A proline on the target, flanked by phenylalanines and leucines, sits where two helices of a 63-residue minibinder come to rest. The target is a DUF3575 domain-containing protein from the Bacteroidota/Chlorobiota group.

Target sequence: MKNLILLVCVFAFHFTKAQTKSDITPSANVRLSFLIFPFTPLLTVEVRTIGNLTLQFESNFVNTHGANLKYFINNRMDGHYVFMGIALVDNKLLREDGKTTFLPYAGYGYAHRFGHRRQWTFDSRIGIGPTTNADNNSIYPVIKTGVGYLF

Starting binder: DPDEEFARKFVQIMLIALYVNMKAKQGDDEAVEEGFEEMREIAEGNPILQLIVDMHIEYVESQ

Predicted starting complex, target first:
Amino acid sequence: MKNLILLVCVFAFHFTKAQTKSDITPSANVRLSFLIFPFTPLLTVEVRTIGNLTLQFESNFVNTHGANLKYFINNRMDGHYVFMGIALVDNKLLREDGKTTFLPYAGYGYAHRFGHRRQWTFDSRIGIGPTTNADNNSIYPVIKTGVGYLF
Amino acid sequence: DPDEEFARKFVQIMLIALYVNMKAKQGDDEAVEEGFEEMREIAEGNPILQLIVDMHIEYVESQ
Repeated sequence: MKNLILLVCVFAFHFTKAQTKSDITPSANVRLSFLIFPFTPLLTVEVRTIGNLTLQFESNFVNTHGANLKYFINNRMDGHYVFMGIALVDNKLLREDGKTTFLPYAGYGYAHRFGHRRQWTFDSRIGIGPTTNADNNSIYPVIKTGVGYLF
Repeated sequence: DPDEEFARKFVQIMLIALYVNMKAKQGDDEAVEEGFEEMREIAEGNPILQLIVDMHIEYVESQ
């Protein structure tokens, strides 16, 4: 786990240094998303920090919350990205007793800009992380998709 | 533009779904049922949106 997180951070750092200031990039993205398994809707807010890096927060306001660090390869909150993150999940699908699960995860995603002035986004991401609910040595897939608007 | 129309309907459904989540936690069954009906109405004629609505209804009812 530590080595994977460190590798992703080092990889993201290298890409940030490689980017040049050549394009105007948006500052924020507000999305409505869903987690596919288990299904839940999410409000997602993403803000650009430095260059190609964004911080992203999301919640269903009930029992699922997350935070992510995303690195966009093309430096415009657009196209291919890698990410790592954590979630707090309180539902029975992940824990038999319904207690809160802490889920670190990392993966890959793609953001497609469309519509007038390319301010709409379609964002989909897939990742994996270990389960923390003592459900054997399992790897839990994370699939999230949503539609958002860039500011 | 059909892509923007889908996006608007998707956003509408997801906003109602979040509202329904909060009302279900409050135990407001009438608000939950009204939200389900509204989501189904918006998703009418679109199988992808209908699937999303059905999955959310199953989620809420499993809580």

That proline is Pro41. Binder helix 1 runs from the target's Phe114 and Trp120, past Leu32 and Phe34, to Pro41 and Phe61, while helix 3 lies against the target's Phe34 and Phe39 to Pro41. Every structure and outcome here is computed, and none is measured. Each variant is built on the current lead, which at first is the starting binder.

## Variant 1

Binder Asp3, near the beginning of helix 1, rests against the target's Phe114. What happens when p.Asp3Arg reverses its charge?

Prediction: The variant ranks far lower, and no reliable complex emerges. Aspartate suits the positive end of a helix dipole, so arginine may unsettle the first turn.

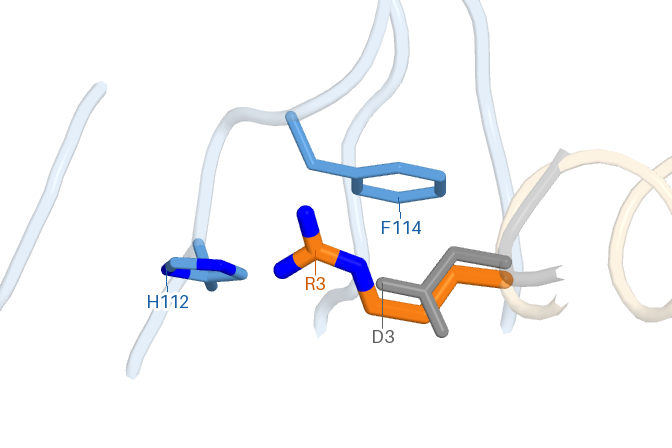
The replacement p.Asp3Arg near target His112 and Phe114, with the old side chain gray, the new one orange and target residues blue. These views use one predicted model apiece and draw its polar contacts as dashes; the text counts only contacts that most of the models share.

## Variant 2

Binder Val11 touches target Leu32, and binder Leu18 nestles among target Pro41, Leu42, Leu43, Asn60 and Phe61. How does p.Val11Glu/p.Leu18Phe fare?

Prediction: Predicted binding is much weaker, and the binder's placement becomes uncertain. A charge beside a leucine, a ring in a snug site, or both could be responsible.

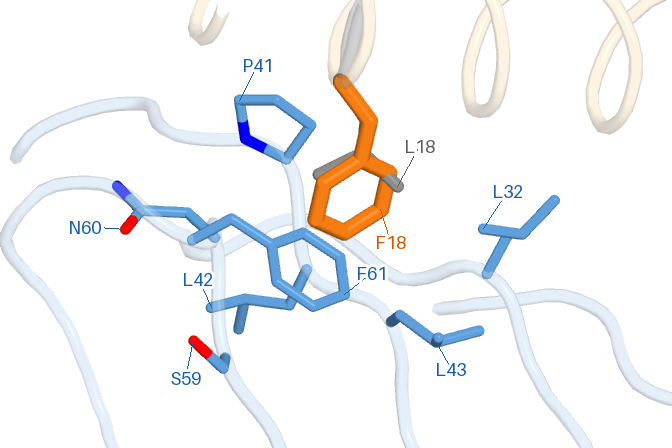
The replacement p.Leu18Phe, overlaid on the earlier pose among target Pro41, Leu42, Leu43 and Phe61.

## Variant 3

Binder Glu4 lies against target Gly115 and Trp120 and hydrogen-bonds to the backbone of His116. What does p.Glu4Met do?

Prediction: It is predicted to impair binding, with no trustworthy pose to inspect. Methionine has similar reach but presumably cannot replace the carboxylate's hydrogen bond.

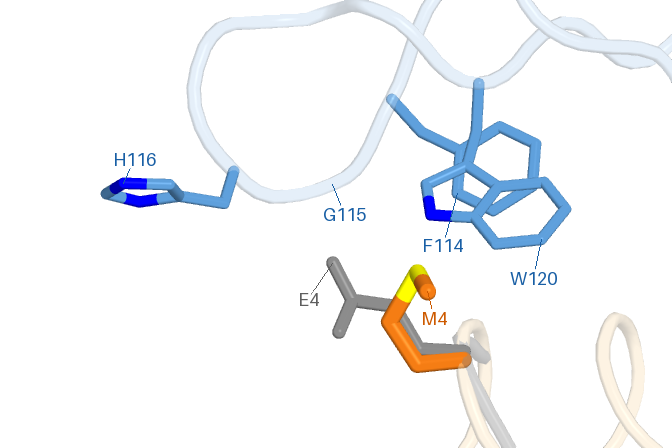
The replacement p.Glu4Met, overlaid on the earlier pose by target Gly115, His116 and Trp120.

## Variant 4

On helix 3, binder Ile52 meets target Phe34, and binder His56 meets target Phe39 and Pro41. What follows when p.Ile52Val/p.His56Val shrinks both?

Prediction: The pair ranks higher and becomes the current lead. Val52 has no lasting target contact, while Val56 keeps Phe39. Binder Tyr59 gains contact with target Pro41 and a hydrogen bond to Asn60, binder Gln63 bonds to target Asn63, and binder Phe10 leaves target Gly146. Less bulk may let the end of helix 3 settle closer.

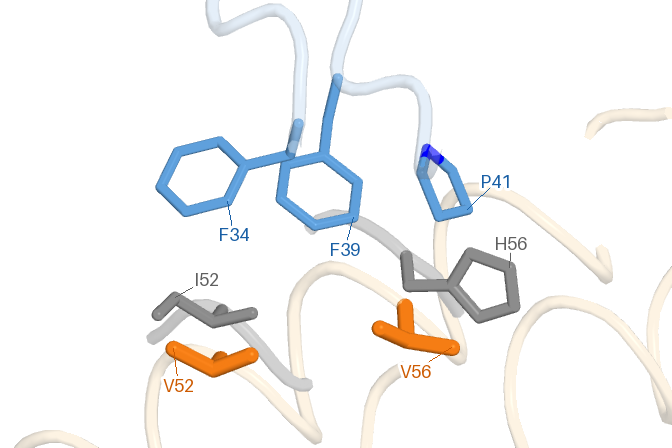
The replacements p.Ile52Val/p.His56Val beside target Phe34, Phe39 and Pro41.

## Variant 5

Binder Val52 has no consistent partner on the target. Does restoring isoleucine with p.Val52Ile matter?

Prediction: The replacement is predicted to be neutral, so Val52 stays. Isoleucine finds no consistent partner either, which suggests that the preceding gain comes mainly from position 56.

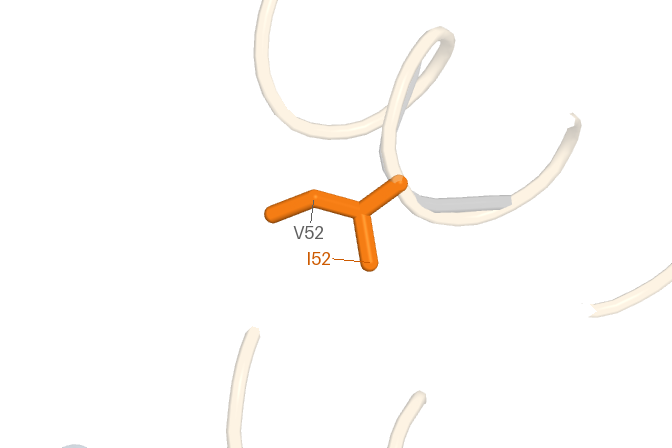
The replacement p.Val52Ile, with no target residue near enough to draw.

## Variant 6

Binder Glu4 still engages target Gly115, His116 and Trp120. What if p.Glu4Ala trims it to a methyl group?

Prediction: Predicted binding is far weaker, and the complex is poorly defined. Alanine favors helices, so lost packing and hydrogen bonding are likelier causes than a damaged fold.

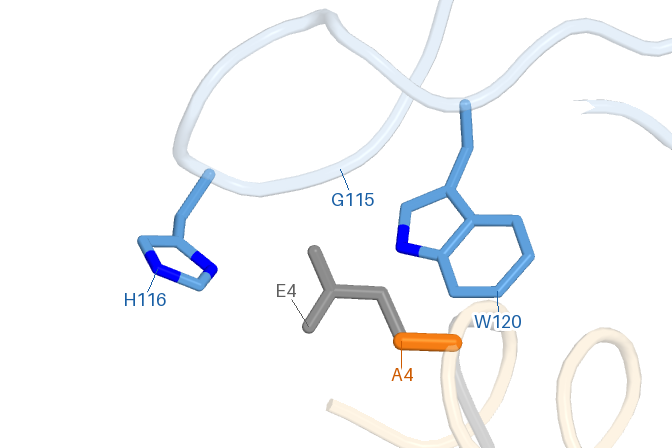
The replacement p.Glu4Ala, overlaid on the earlier pose by target Gly115, His116 and Trp120.

## Variant 7

With binder Glu4 beside target Trp120 and binder Val11 on target Leu32, how do the two rings of p.Glu4Tyr/p.Val11Tyr fare?

Prediction: They are predicted to be strongly deleterious, leaving no dependable pose. Loss of the carboxylate cannot be separated from possible crowding at Leu32.

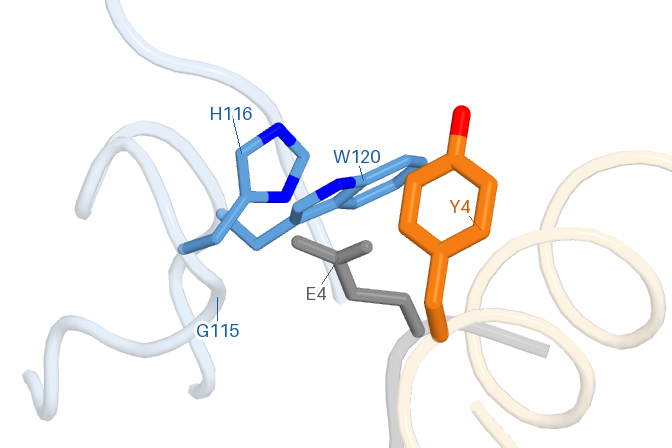
The replacement p.Glu4Tyr, overlaid on the earlier pose by target Gly115, His116 and Trp120.

## Variant 8

Binder Arg8 leans on target Trp120 in the current lead. What is the effect of p.Arg8Asn?

Prediction: This variant ranks far lower and cannot be placed with confidence. Arginine can lie along an indole ring, whereas asparagine is probably too short and is also less suited to a helix.

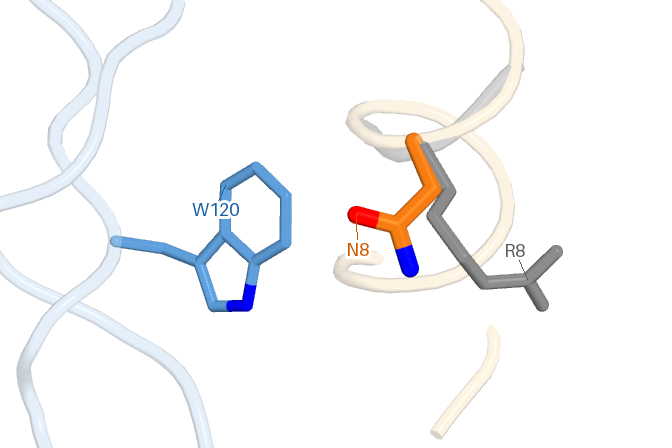
The replacement p.Arg8Asn, overlaid on the earlier pose next to target Trp120.

## Variant 9

Binder Val11 contacts target Leu32, while binder Tyr59 covers target Phe39, Thr40 and Pro41 and hydrogen-bonds to Asn60. Where does p.Val11Lys/p.Tyr59Asn land?

Prediction: It is predicted to diminish binding sharply, and no convincing complex results. Either a charge against Leu32 or removal of the tyrosine ring could explain this.

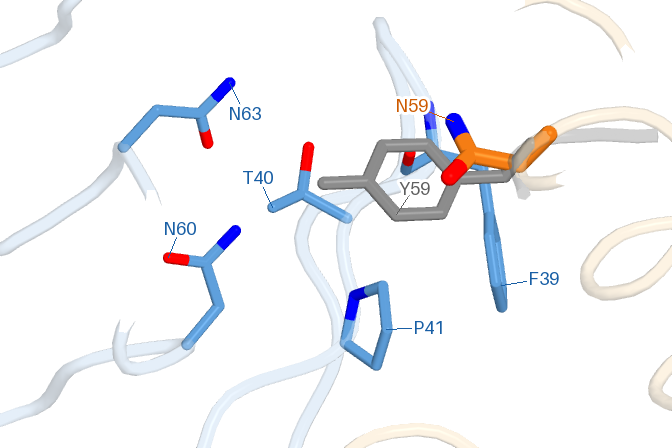
The replacement p.Tyr59Asn, overlaid on the earlier pose near target Phe39, Thr40, Pro41 and Asn60.

## Variant 10

Binder Ala7 tucks against target Phe114 and Trp120, one turn from binder Glu4 and its bond to target His116. What comes of p.Glu4Thr/p.Ala7Phe?

Prediction: The pair ranks much lower, with its position on the target unresolved. Threonine may fall short of His116, and phenylalanine may not fit where a methyl group does.

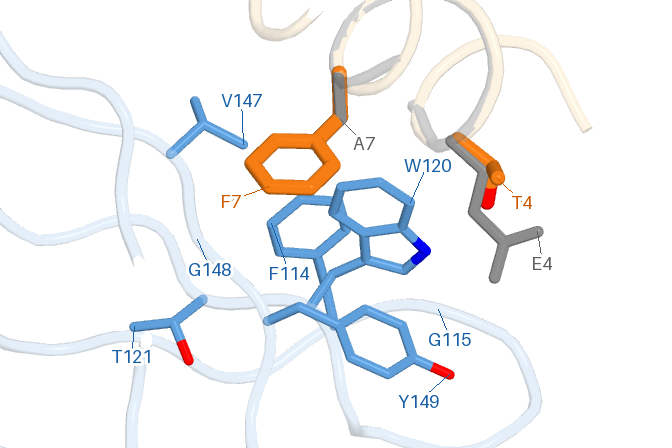
The replacements p.Glu4Thr/p.Ala7Phe, overlaid on the earlier pose near target Phe114, Gly115, Trp120 and Val147.

## Variant 11

Binder Asn21, late in helix 1, only grazes target Asn60 and Val62. How does p.Asn21Ile compare?

Prediction: It is predicted to improve binding and is carried forward. Ile21 sits against target Pro41 and Val62, probably extending the nonpolar interface where the amide offers little.

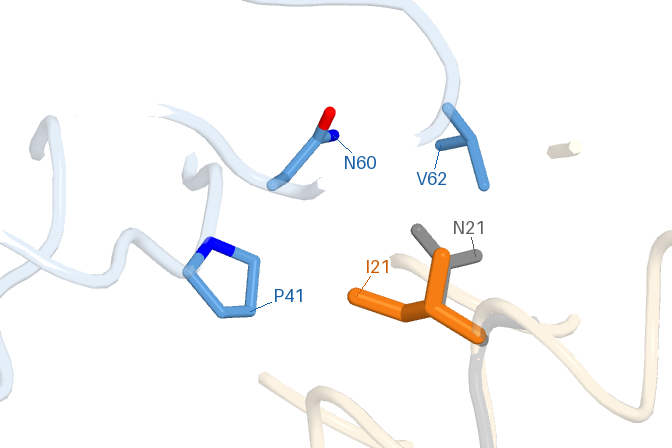
The replacement p.Asn21Ile beside target Pro41, Asn60 and Val62.

## Variant 12

Binder Leu15 touches target Ile5 and Leu32. What does the larger side chain of p.Leu15Phe bring?

Prediction: Predicted binding is weaker. The ring keeps Leu32 but loses Ile5, and binder Tyr59 no longer bonds to target Asn60. The rigid ring may shift how the binder sits.

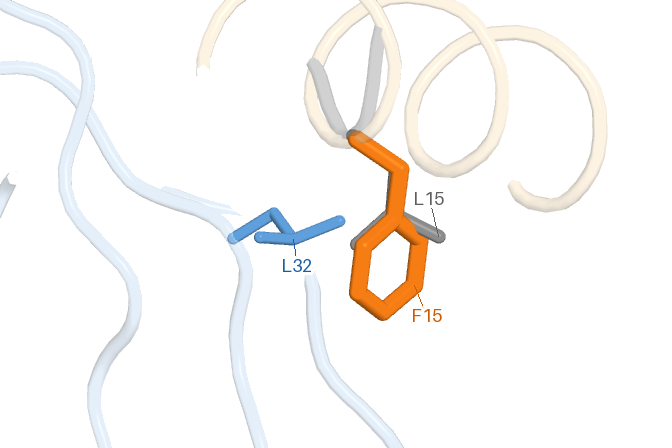
The replacement p.Leu15Phe next to target Leu32.

## Variant 13

Binder Val56 rests on target Phe39. What happens when p.Val56Asn makes it polar?

Prediction: The replacement is predicted to be beneficial and joins the current lead. Asn56 touches the same Phe39, so the contacts do not explain the gain.

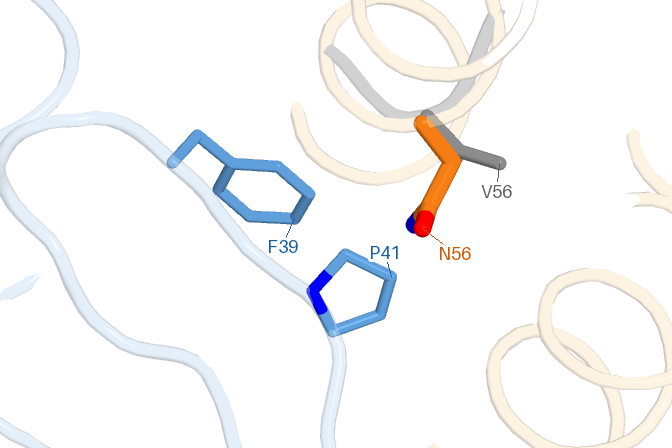
The replacement p.Val56Asn beside target Phe39 and Pro41.

## Variant 14

Binder Val52 now touches target Leu7, and binder Met55 spans target Leu4 and Phe39. What if p.Val52Tyr/p.Met55Ala redistributes their bulk?

Prediction: The variant ranks far lower. Tyr52 trades Leu7 for target Phe34, and Ala55 keeps only Phe39. Binder Ala17 gains target Pro41, while binder Phe10 loses target Leu32. The tyrosine may act as a wedge, or the alanine may leave a gap.

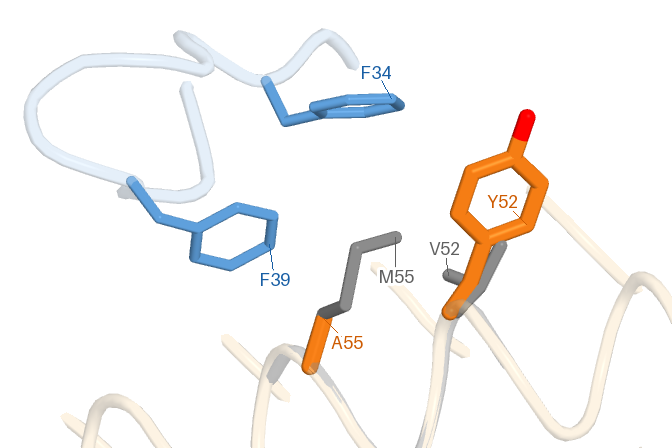
The replacements p.Val52Tyr/p.Met55Ala beside target Phe34 and Phe39.

## Variant 15

Binder Ile21 contacts target Pro41 and Val62, and binder Val52 contacts target Leu7. How does p.Ile21Asn/p.Val52Met rank?

Prediction: It ranks lower. Asn21 merely brushes Pro41 and Val62, and Met52 turns to target Phe34. Binder Phe10 trades target Leu32 for Gly146, and binder Tyr59 and Gln63 lose their bonds to target Asn60 and Asn63. Undoing the isoleucine probably contributes, given variant 11, but methionine's share is unknown.

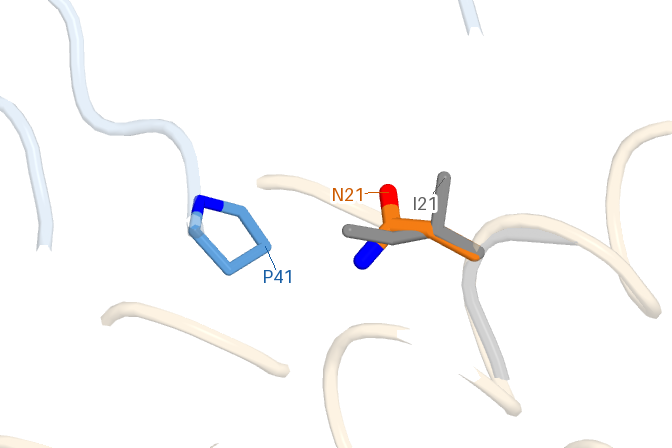
The replacement p.Ile21Asn next to target Pro41.

## Variant 16

Binder Leu18 is surrounded by target Pro41, Leu42, Leu43 and Asn60. What do the ring and hydroxyl of p.Leu18Tyr do there?

Prediction: Predicted binding is much weaker, even though Tyr18 hydrogen-bonds to the target backbone at Pro41, Leu42 and Leu43. Binder Met14 loses target Phe34, and binder Ile21 loses target Pro41 and Val62. The longer side chain seems to push its neighbors off the surface, costing more than the new bonds repay.

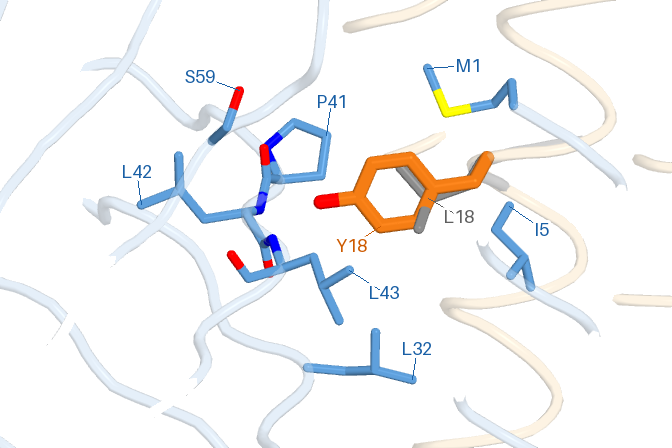
The replacement p.Leu18Tyr among target Leu32, Pro41, Leu42 and Leu43.

## Variant 17

Binder Met14 bridges target Leu32, Phe34 and Pro41, and binder Asn56 meets target Phe39. What results from p.Met14Lys/p.Asn56Phe?

Prediction: The pair is predicted to impair binding severely, and no credible pose remains. Burying lysine in a nonpolar patch is a plausible cause, though bulk at position 56 may also count.

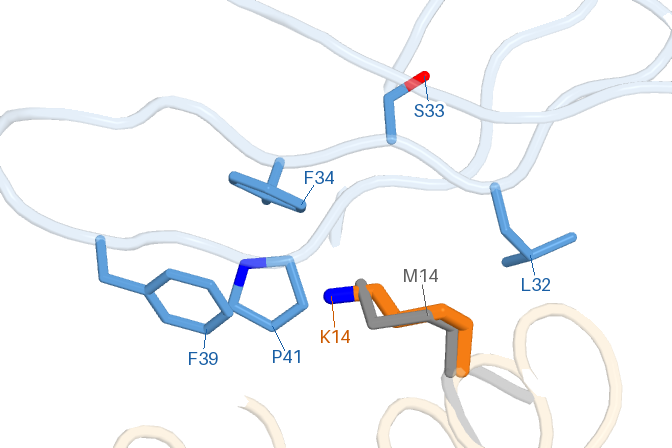
The replacement p.Met14Lys, overlaid on the earlier pose near target Leu32, Phe34 and Pro41.

## What the target asks of a binder

The best design overall is variant 13, which carries p.Asn21Ile/p.Ile52Val/p.His56Asn relative to the start. It ranks far higher than the starting binder, and its interface is predicted with confidence.

Final binder: DPDEEFARKFVQIMLIALYVIMKAKQGDDEAVEEGFEEMREIAEGNPILQLVVDMNIEYVESQ

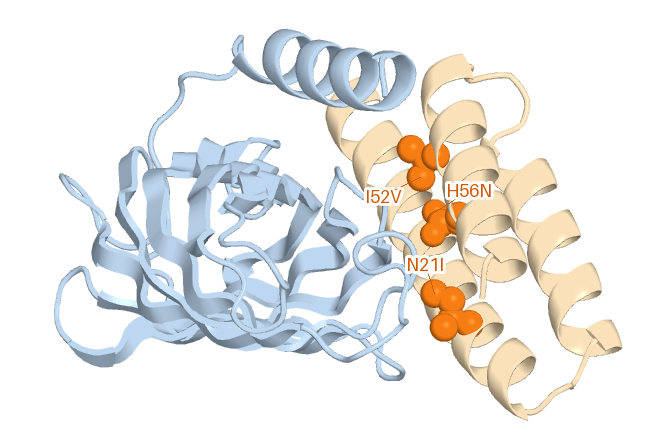
The whole final complex, with the target pale blue, the binder pale orange and the side chains changed by p.Asn21Ile/p.Ile52Val/p.His56Asn as orange spheres.

The predictions favor a closely fitted nonpolar stripe on helix 1. Binder Phe10, Val11, Met14, Leu15, Leu18 and Ile21 cover the target around Leu32, Phe34, Pro41 and Val62. Isoleucine is preferred to asparagine at 21, and leucine to phenylalanine at 15 or tyrosine at 18. Charges at 11 and 14 look unfavorable, although they appear only in paired replacements.

Around target Phe114, His116 and Trp120, the predictions favor keeping binder Asp3, Glu4 and Arg8, and probably the small Ala7. Every variant that replaces Glu4 ranks lower.

On helix 3, they favor a compact side chain at 56, with asparagine ahead of valine, and accept valine or isoleucine at 52, where variants with larger residues rank lower. Binder Met55 and Tyr59 seem worth keeping against target Phe39, though neither is replaced alone. Throughout, the predictions argue against adding bulk that displaces neighboring contacts, even when it brings new hydrogen bonds.